Scientist: The target is a helix-turn-helix domain-containing protein: MTVSKTKTSFYRRLYVAWLIDSGTACSVPALMAATGMPRRTAQDTLAALADLDIDCNFEQDDGERHNAGRYAIRDWGAIDKGWIERNLPRIKSILEYP

The starting antibody Fv, numbered sequentially along each chain, is: VH: QVQLQESGPGLVKPSETLSLTCTVSGFLVSKHVVHWVRQAPGKGLEWLGVISKLGKEKYNTPFTSRLTISVDTSKNQFSLKLSSVTAADTAVYYCARDLNKALQHWGQGTLVTVSS VL: EIVLTQSPDFQSVTPKEKVTITCRASQSFKNPPHWYQQKPDQSPKLLIKHGSERASGIPSRFSGSGSGTDFTLTINSLEAEDAATYYCQQDYSMPNTFGQGTKLEIK

Structure prediction before any mutation:
Amino acid sequence: MTVSKTKTSFYRRLYVAWLIDSGTACSVPALMAATGMPRRTAQDTLAALADLDIDCNFEQDDGERHNAGRYAIRDWGAIDKGWIERNLPRIKSILEYP
Amino acid sequence: QVQLQESGPGLVKPSETLSLTCTVSGFLVSKHVVHWVRQAPGKGLEWLGVISKLGKEKYNTPFTSRLTISVDTSKNQFSLKLSSVTAADTAVYYCARDLNKALQHWGQGTLVTVSS
Amino acid sequence: EIVLTQSPDFQSVTPKEKVTITCRASQSFKNPPHWYQQKPDQSPKLLIKHGSERASGIPSRFSGSGSGTDFTLTINSLEAEDAATYYCQQDYSMPNTFGQGTKLEIK
Repeated sequence: MTVSKTKTSFYRRLYVAWLIDSGTACSVPALMAATGMPRRTAQDTLAALADLDIDCNFEQDDGERHNAGRYAIRDWGAIDKGWIERNLPRIKSILEYP
Repeated sequence: QVQLQESGPGLVKPSETLSLTCTVSGFLVSKHVVHWVRQAPGKGLEWLGVISKLGKEKYNTPFTSRLTISVDTSKNQFSLKLSSVTAADTAVYYCARDLNKALQHWGQGTLVTVSS
Repeated sequence: EIVLTQSPDFQSVTPKEKVTITCRASQSFKNPPHWYQQKPDQSPKLLIKHGSERASGIPSRFSGSGSGTDFTLTINSLEAEDAATYYCQQDYSMPNTFGQGTKLEIK
């Protein structure tokens, strides 16, 4: 079965946004570890969330450790997070992510 | 040193509009997210709403028709307006700075009493 | 909306005891809750963020854990200054919600 590049790119954006919003992976290294995607792919996907009107920002933590920050989803735009959650197995299967 | 301070009238008459200001220092309102939370006397915390860095508001369901949260970047302030108040709106009102979704810094709170 | 139900509502505790406060969600979610402490006539204070991360300056006797629908705040050796009301908060689903609170008193 052939999946278009458009569909694959769209599902990757949805899944990356969900990984961030669920707290599962909130940094480029964490996204790479969770999915196996290359660093450039993670960065490009994060930058592309704005194309879906998803408000995603890198936010520094003002804790004692002076940590690098983490990404946060502040608005989903027109995207239904509930749909993503109901369809996670299908999305992961199409993307071939664990 | 991050500080938030709520201010406004302590007494508001029923049916009028409650107006509060959150004056902040130690950060720019254009770069941070602030929530409003209230607490009726002897009761728990109730989340009211939030305004994003892009100026998008989200409100708790019971307040969607009465509540307006806004930001003034020139004064480095957040504001809250709650219309058509009743005695049930008597509470201590807090503004709180959001860091990574957690409410890290809180104002001291201001009591607003709704009474004739 | 996600309802958070804390247990117990109130507990009288002795210094040095281990105290566990629970927060149960009406539906499962992945992003663990935050915990706040509020002493009488004071603003809430962030204790634990994202389920288990202590906020800056919070003593190590405070810890958080849990997943799914069941989350806990543990005070491993209670001190007198820990007498307060404790709240859990979720931010996974709009609207944000708080638990009803758990009041701890020293006795």

What does the site look like?

Colleague: All structures and outcomes here are computed rather than measured. The heavy chain meets charged target strands carrying Glu59, Arg70, Arg74 and Asp75. The light chain mainly meets helices carrying Trp18, Ser22, Lys81 and Glu85.

Scientist: What does light-chain Pro32 to Asn do?

Colleague: This CDR-L1 proline has no lasting target contact. The variant ranks better and becomes the working design. The asparagine makes no lasting contact either, so any benefit is probably indirect.

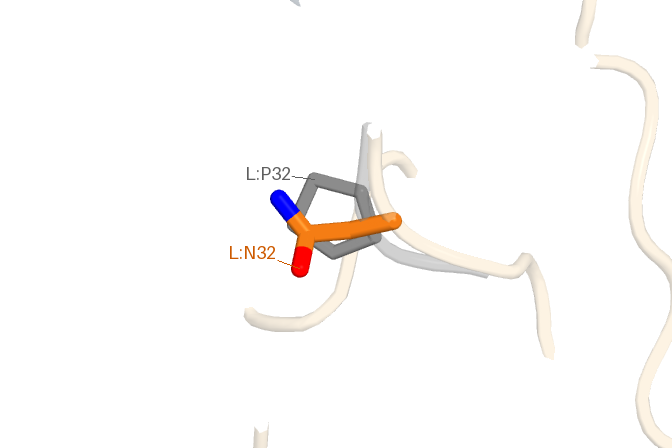
Light-chain Pro32 to Asn, with the old side chain gray and the new orange; target residues, otherwise blue, are too distant to appear. Here and below, any dashes link polar atoms that lie close in one sampled model; only those that persist from model to model count as bonds in the text.

Scientist: What about heavy-chain Lys53 to Arg with light-chain Asn96 to Trp?

Colleague: The CDR-H2 lysine only grazes target Asn57 and Glu59, and the CDR-L3 asparagine has no stable partner there. Predicted binding is stronger, and both replacements are kept. The arginine forms a salt bridge with target Asp55 and lies against Asn57, hydrogen-bonding to it, while heavy-chain Lys58 loses its bonds to the target. The tryptophan gains no firm contact. Arginine's broad, charged tip plausibly explains the gain, but neither replacement is tested alone.

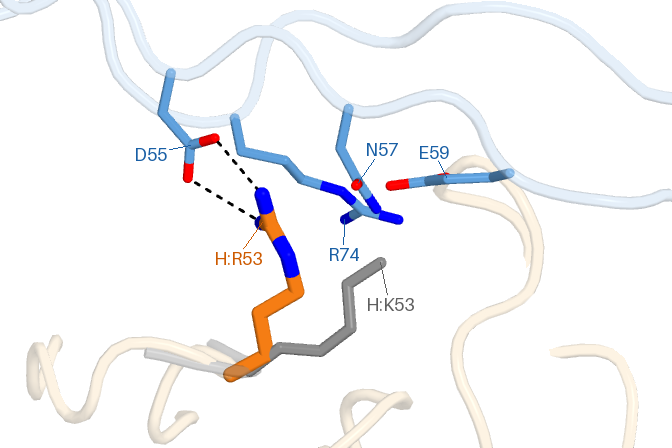
Heavy-chain Lys53 to Arg, beside target Asp55, Asn57, Glu59 and Arg74.

Scientist: And light-chain Tyr92 to Asp?

Colleague: This CDR-L3 tyrosine rests against target Lys81 and Glu85, hydrogen-bonding to Glu85 and, through its backbone, to Lys81. Predicted affinity falls sharply, so the tyrosine stays. Aspartate keeps the backbone bond and adds a salt bridge to Lys81. That apparently cannot offset losing the ring and bringing negative charge toward Glu85.

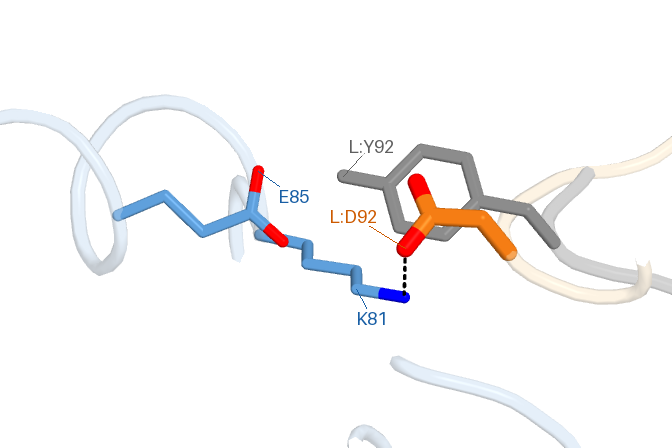
Light-chain Tyr92 to Asp, with target Lys81 and Glu85.

Scientist: How does heavy-chain Glu57 to Thr fare with light-chain Asn31 to Tyr?

Colleague: The CDR-H2 glutamate has no persistent contact, and the CDR-L1 asparagine leans on target Ser22. The pair is predicted to improve binding and joins the working design. The tyrosine lies against target Trp18, Asp21, Ser22, Lys81 and Glu85 and hydrogen-bonds to Asp21, while the threonine stays unengaged. The pose shifts, with heavy-chain Val33 now meeting target Arg74 and several hydrogen bonds rearranging. The ring may fill space between the helices, though its effect cannot be separated from the threonine's.

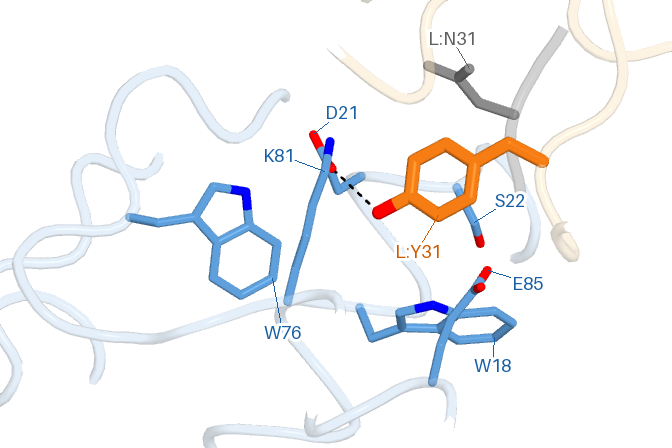
Light-chain Asn31 to Tyr, among target Trp18, Asp21, Ser22, Trp76, Lys81 and Glu85.

Scientist: What happens with heavy-chain Val33 to Glu and light-chain Ser93 to Asn?

Colleague: The CDR-H1 valine sits against target Arg74, and the CDR-L3 serine has no regular contact. The variant ranks about the same and is not adopted. Glutamate adds a salt bridge to Arg74, and asparagine brushes target Lys81. Heavy-chain Asp98 loses its backbone bond to Arg74, so one interaction may simply replace another.

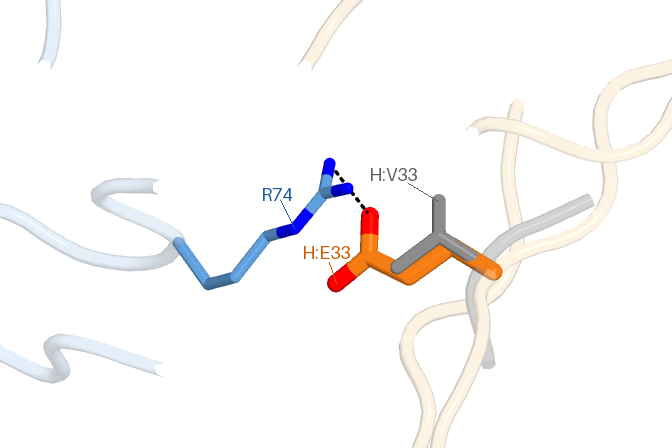
Heavy-chain Val33 to Glu, beside target Arg74.

Scientist: And light-chain Ser56 to His with light-chain Tyr92 to Glu?

Colleague: The CDR-L2 serine makes no lasting contact, while the tyrosine now packs against target Lys81 and bonds to it through its backbone. Predicted binding is far weaker, and the pair is dropped. No reliable pose emerges, so there are no contacts to interpret. The result echoes the aspartate at light-chain position 92, although the histidine could contribute.

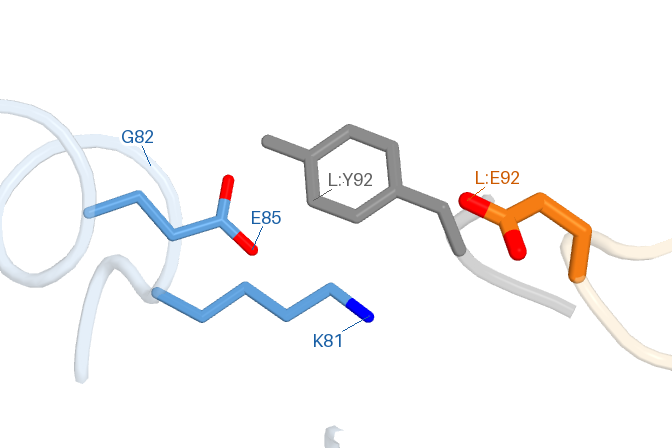
Light-chain Tyr92 to Glu, with target Lys81, Gly82 and Glu85.

Scientist: What about heavy-chain His32 to Tyr?

Colleague: This CDR-H1 histidine has no consistent hold on the target. Predicted affinity is essentially unchanged, so it stays. Tyrosine reaches target Glu59 and hydrogen-bonds to the Gln60 backbone, but heavy-chain Arg97 loses its bond to that same backbone, suggesting an even exchange.

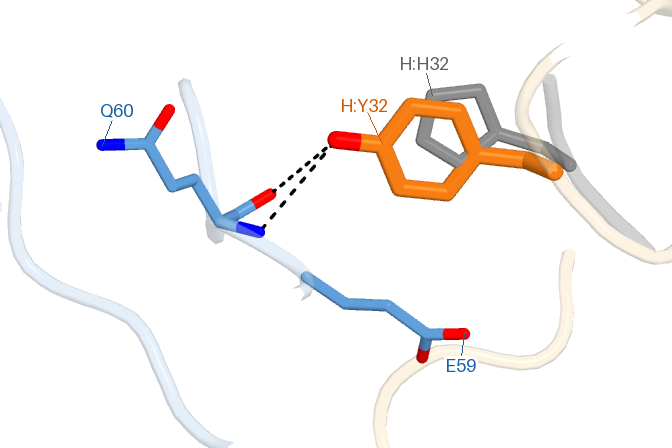
Heavy-chain His32 to Tyr, near target Glu59 and Gln60.

Scientist: And light-chain Lys30 to Tyr?

Colleague: The CDR-L1 lysine lies along target Trp18, Glu85 and Leu88, its backbone bonding to Glu85. The ranking holds level, and the lysine is retained. Tyrosine reproduces those contacts, so lysine's long hydrocarbon stretch seems to serve as well as a ring.

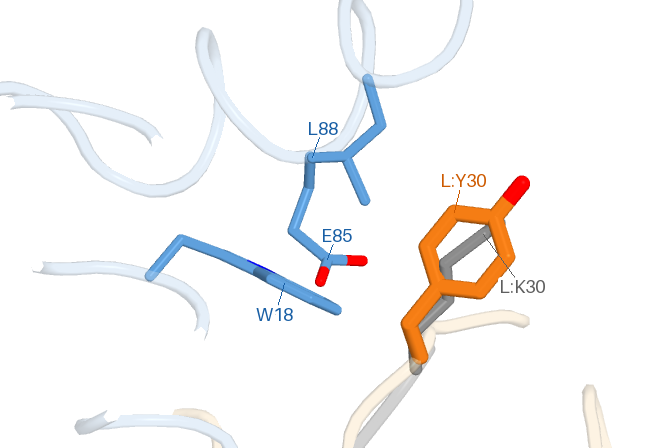
Light-chain Lys30 to Tyr, with target Trp18, Glu85 and Leu88.

Scientist: Suppose heavy-chain His32 to Tyr comes with heavy-chain Asn100 to Ala?

Colleague: The histidine is unengaged. The CDR-H3 asparagine rests on target Arg70, bonds to that residue's backbone, and uses its own backbone to bond to target Glu59. Predicted binding stays similar, and neither is kept. Tyrosine again meets target Glu59 and Gln60. Alanine preserves the Arg70 packing and Glu59 bond, suggesting the amide side chain is dispensable.

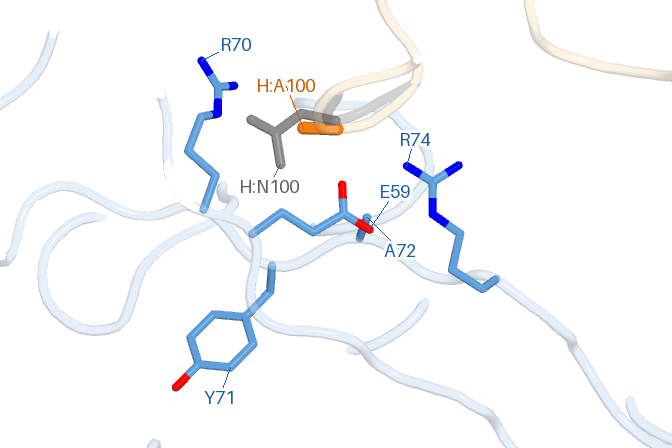
Heavy-chain Asn100 to Ala, among target Glu59, Arg70, Tyr71, Ala72 and Arg74.

Scientist: And heavy-chain Val33 to Glu with heavy-chain Asn100 to Ala?

Colleague: The valine touches target Arg74, and the asparagine Glu59 and Arg70. This is expected neither to help nor to hurt, so the working design stands. Alanine retains both partners, and glutamate's salt bridge to Arg74 again comes with the loss of heavy-chain Asp98's backbone bond, probably the same trade as before.

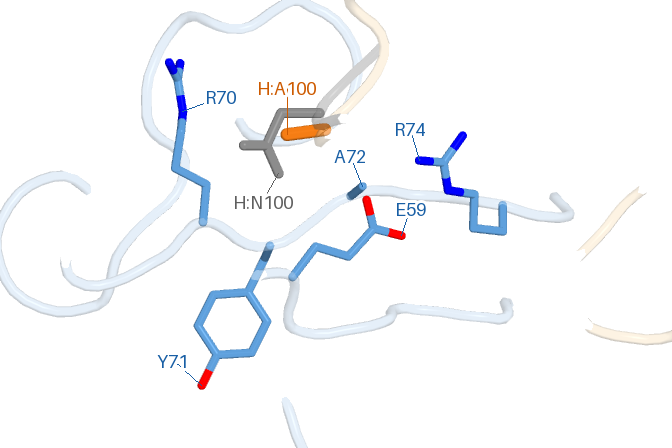
Heavy-chain Asn100 to Ala, beside target Glu59, Arg70 and Arg74.

Scientist: How about heavy-chain His32 to Tyr with light-chain Ser93 to Asn?

Colleague: Neither original residue holds the target steadily. The variant ranks much as before and is set aside. Tyrosine meets target Glu59 and Gln60, and asparagine skims Lys81, while light-chain Tyr31 loses its packing on Lys81. Gains and losses may cancel.

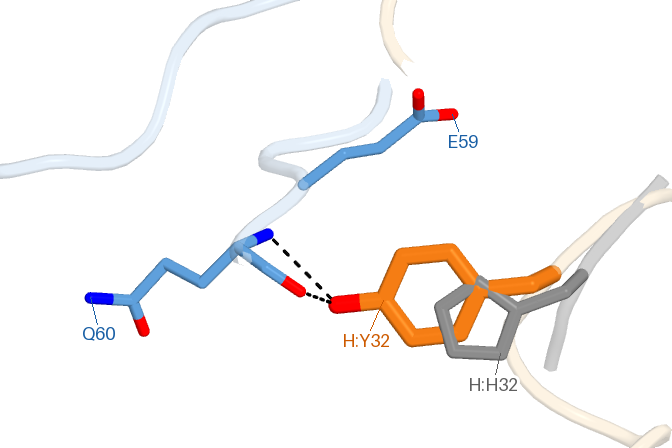
Heavy-chain His32 to Tyr, with target Glu59 and Gln60.

Scientist: What of heavy-chain Arg53 to Gln with light-chain Tyr92 to Asp?

Colleague: The arginine pairs with target Asp55 and touches Asn57, and the tyrosine rests on target Lys81. This ranks far worse and is discarded. Glutamine still touches Asn57 but offers Asp55 only a hydrogen bond. Aspartate forms a salt bridge with Lys81 but sits near target Glu85, a like charge. The aspartate alone already carries a large predicted penalty, so glutamine's share is unclear.

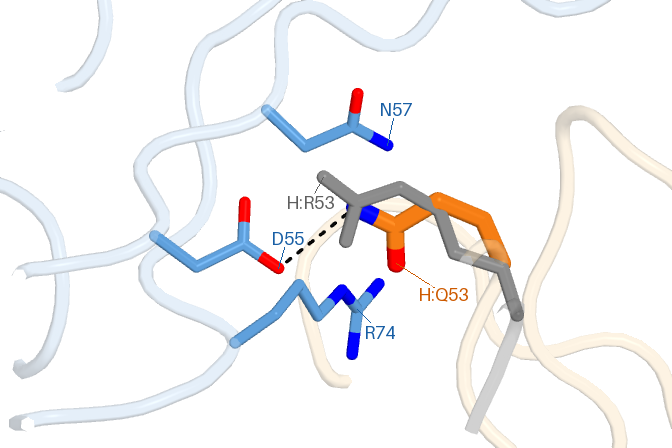
Heavy-chain Arg53 to Gln, beside target Asp55, Asn57 and Arg74.

Scientist: And heavy-chain Gly26 to Gln with heavy-chain Leu99 to Arg?

Colleague: The CDR-H1 glycine grazes target Asp62, and the CDR-H3 leucine lies against target Glu59 and Asp61. Predicted affinity hardly moves, and neither is carried forward. Glutamine finds no stable partner. Arginine bonds to the target Gln60 backbone but forms no salt bridge despite the nearby acids, and neighbouring CDR-H3 hydrogen bonds disappear, perhaps offsetting the new one.

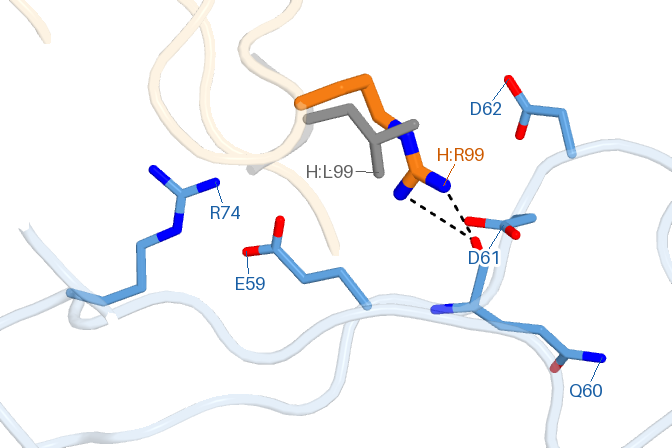
Heavy-chain Leu99 to Arg, among target Glu59, Gln60, Asp61, Asp62 and Arg74.

Scientist: What does heavy-chain Gly26 to His do?

Colleague: The glycine only just reaches target Asp62. Predicted binding is about equal, so glycine remains. Histidine touches Asp62 just as lightly, suggesting a peripheral position.

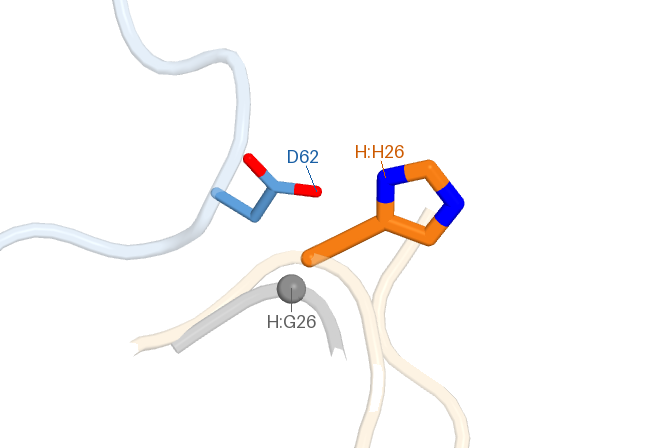
Heavy-chain Gly26 to His, near target Asp62.

Scientist: And heavy-chain Asn100 to Asp with heavy-chain Lys101 to Leu?

Colleague: The asparagine contacts target Glu59 and Arg70. The CDR-H3 lysine, though close to positive target Arg74, forms a salt bridge with Asp21 and bonds to the Ile73 backbone. The pair is predicted to impair binding severely and is not kept. The pose is too uncertain to give contacts. Since alanine is tolerated in the asparagine's place, losing the lysine is a plausible cause, but so is adding an acid near Glu59.

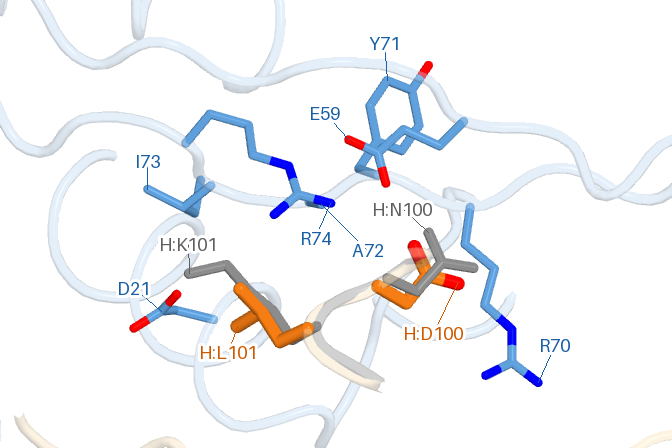
Heavy-chain Asn100 to Asp and Lys101 to Leu, laid onto the earlier design's pose, with target Asp21, Glu59, Arg70, Ile73 and Arg74.

Scientist: Which design is best overall?

Colleague: It combines heavy-chain Lys53 to Arg and Glu57 to Thr with light-chain Asn31 to Tyr, Pro32 to Asn and Asn96 to Trp. It ranks far better than the start, with a confidently predicted interface: VH: QVQLQESGPGLVKPSETLSLTCTVSGFLVSKHVVHWVRQAPGKGLEWLGVISRLGKTKYNTPFTSRLTISVDTSKNQFSLKLSSVTAADTAVYYCARDLNKALQHWGQGTLVTVSS VL: EIVLTQSPDFQSVTPKEKVTITCRASQSFKYNPHWYQQKPDQSPKLLIKHGSERASGIPSRFSGSGSGTDFTLTINSLEAEDAATYYCQQDYSMPWTFGQGTKLEIK

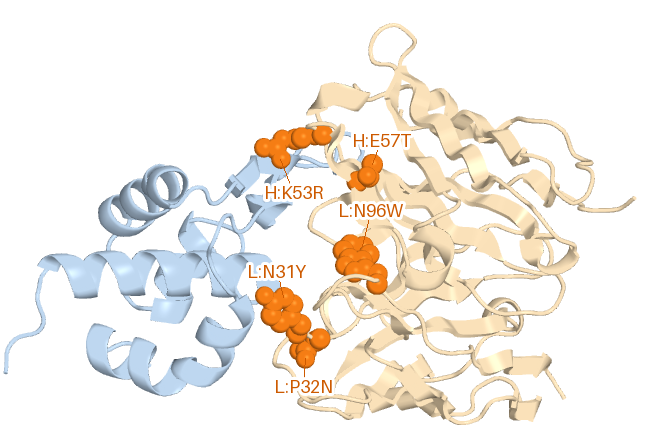
The final complex, with the target pale blue, the binder pale orange and side chains that differ from the start as orange spheres.

Scientist: So what does this target want from a binder?

Colleague: The predictions favor aromatic packing on the helices: light-chain Tyr31 spanning target Trp18, Asp21, Ser22, Lys81 and Glu85, and light-chain Tyr92 against target Lys81. They also favor designs with matched charges, where heavy-chain Arg53, Lys56, Asp98 and Lys101 meet target Asp55, Asp75, Arg74 and Asp21 respectively, and light-chain Glu53 meets target Arg70. Of these positions, only light-chain 92 is tested alone. Asparagine is favored over proline at light-chain 32, apparently indirectly.

Light-chain 30 accepts lysine or tyrosine, and heavy-chain 100 asparagine or alanine. Extra bonds from heavy-chain 32 or 33 bring no predicted gain. The predictions favor avoiding an acid at light-chain 92, even one that makes a salt bridge, and avoiding an acid at heavy-chain 100 combined with the loss of heavy-chain Lys101.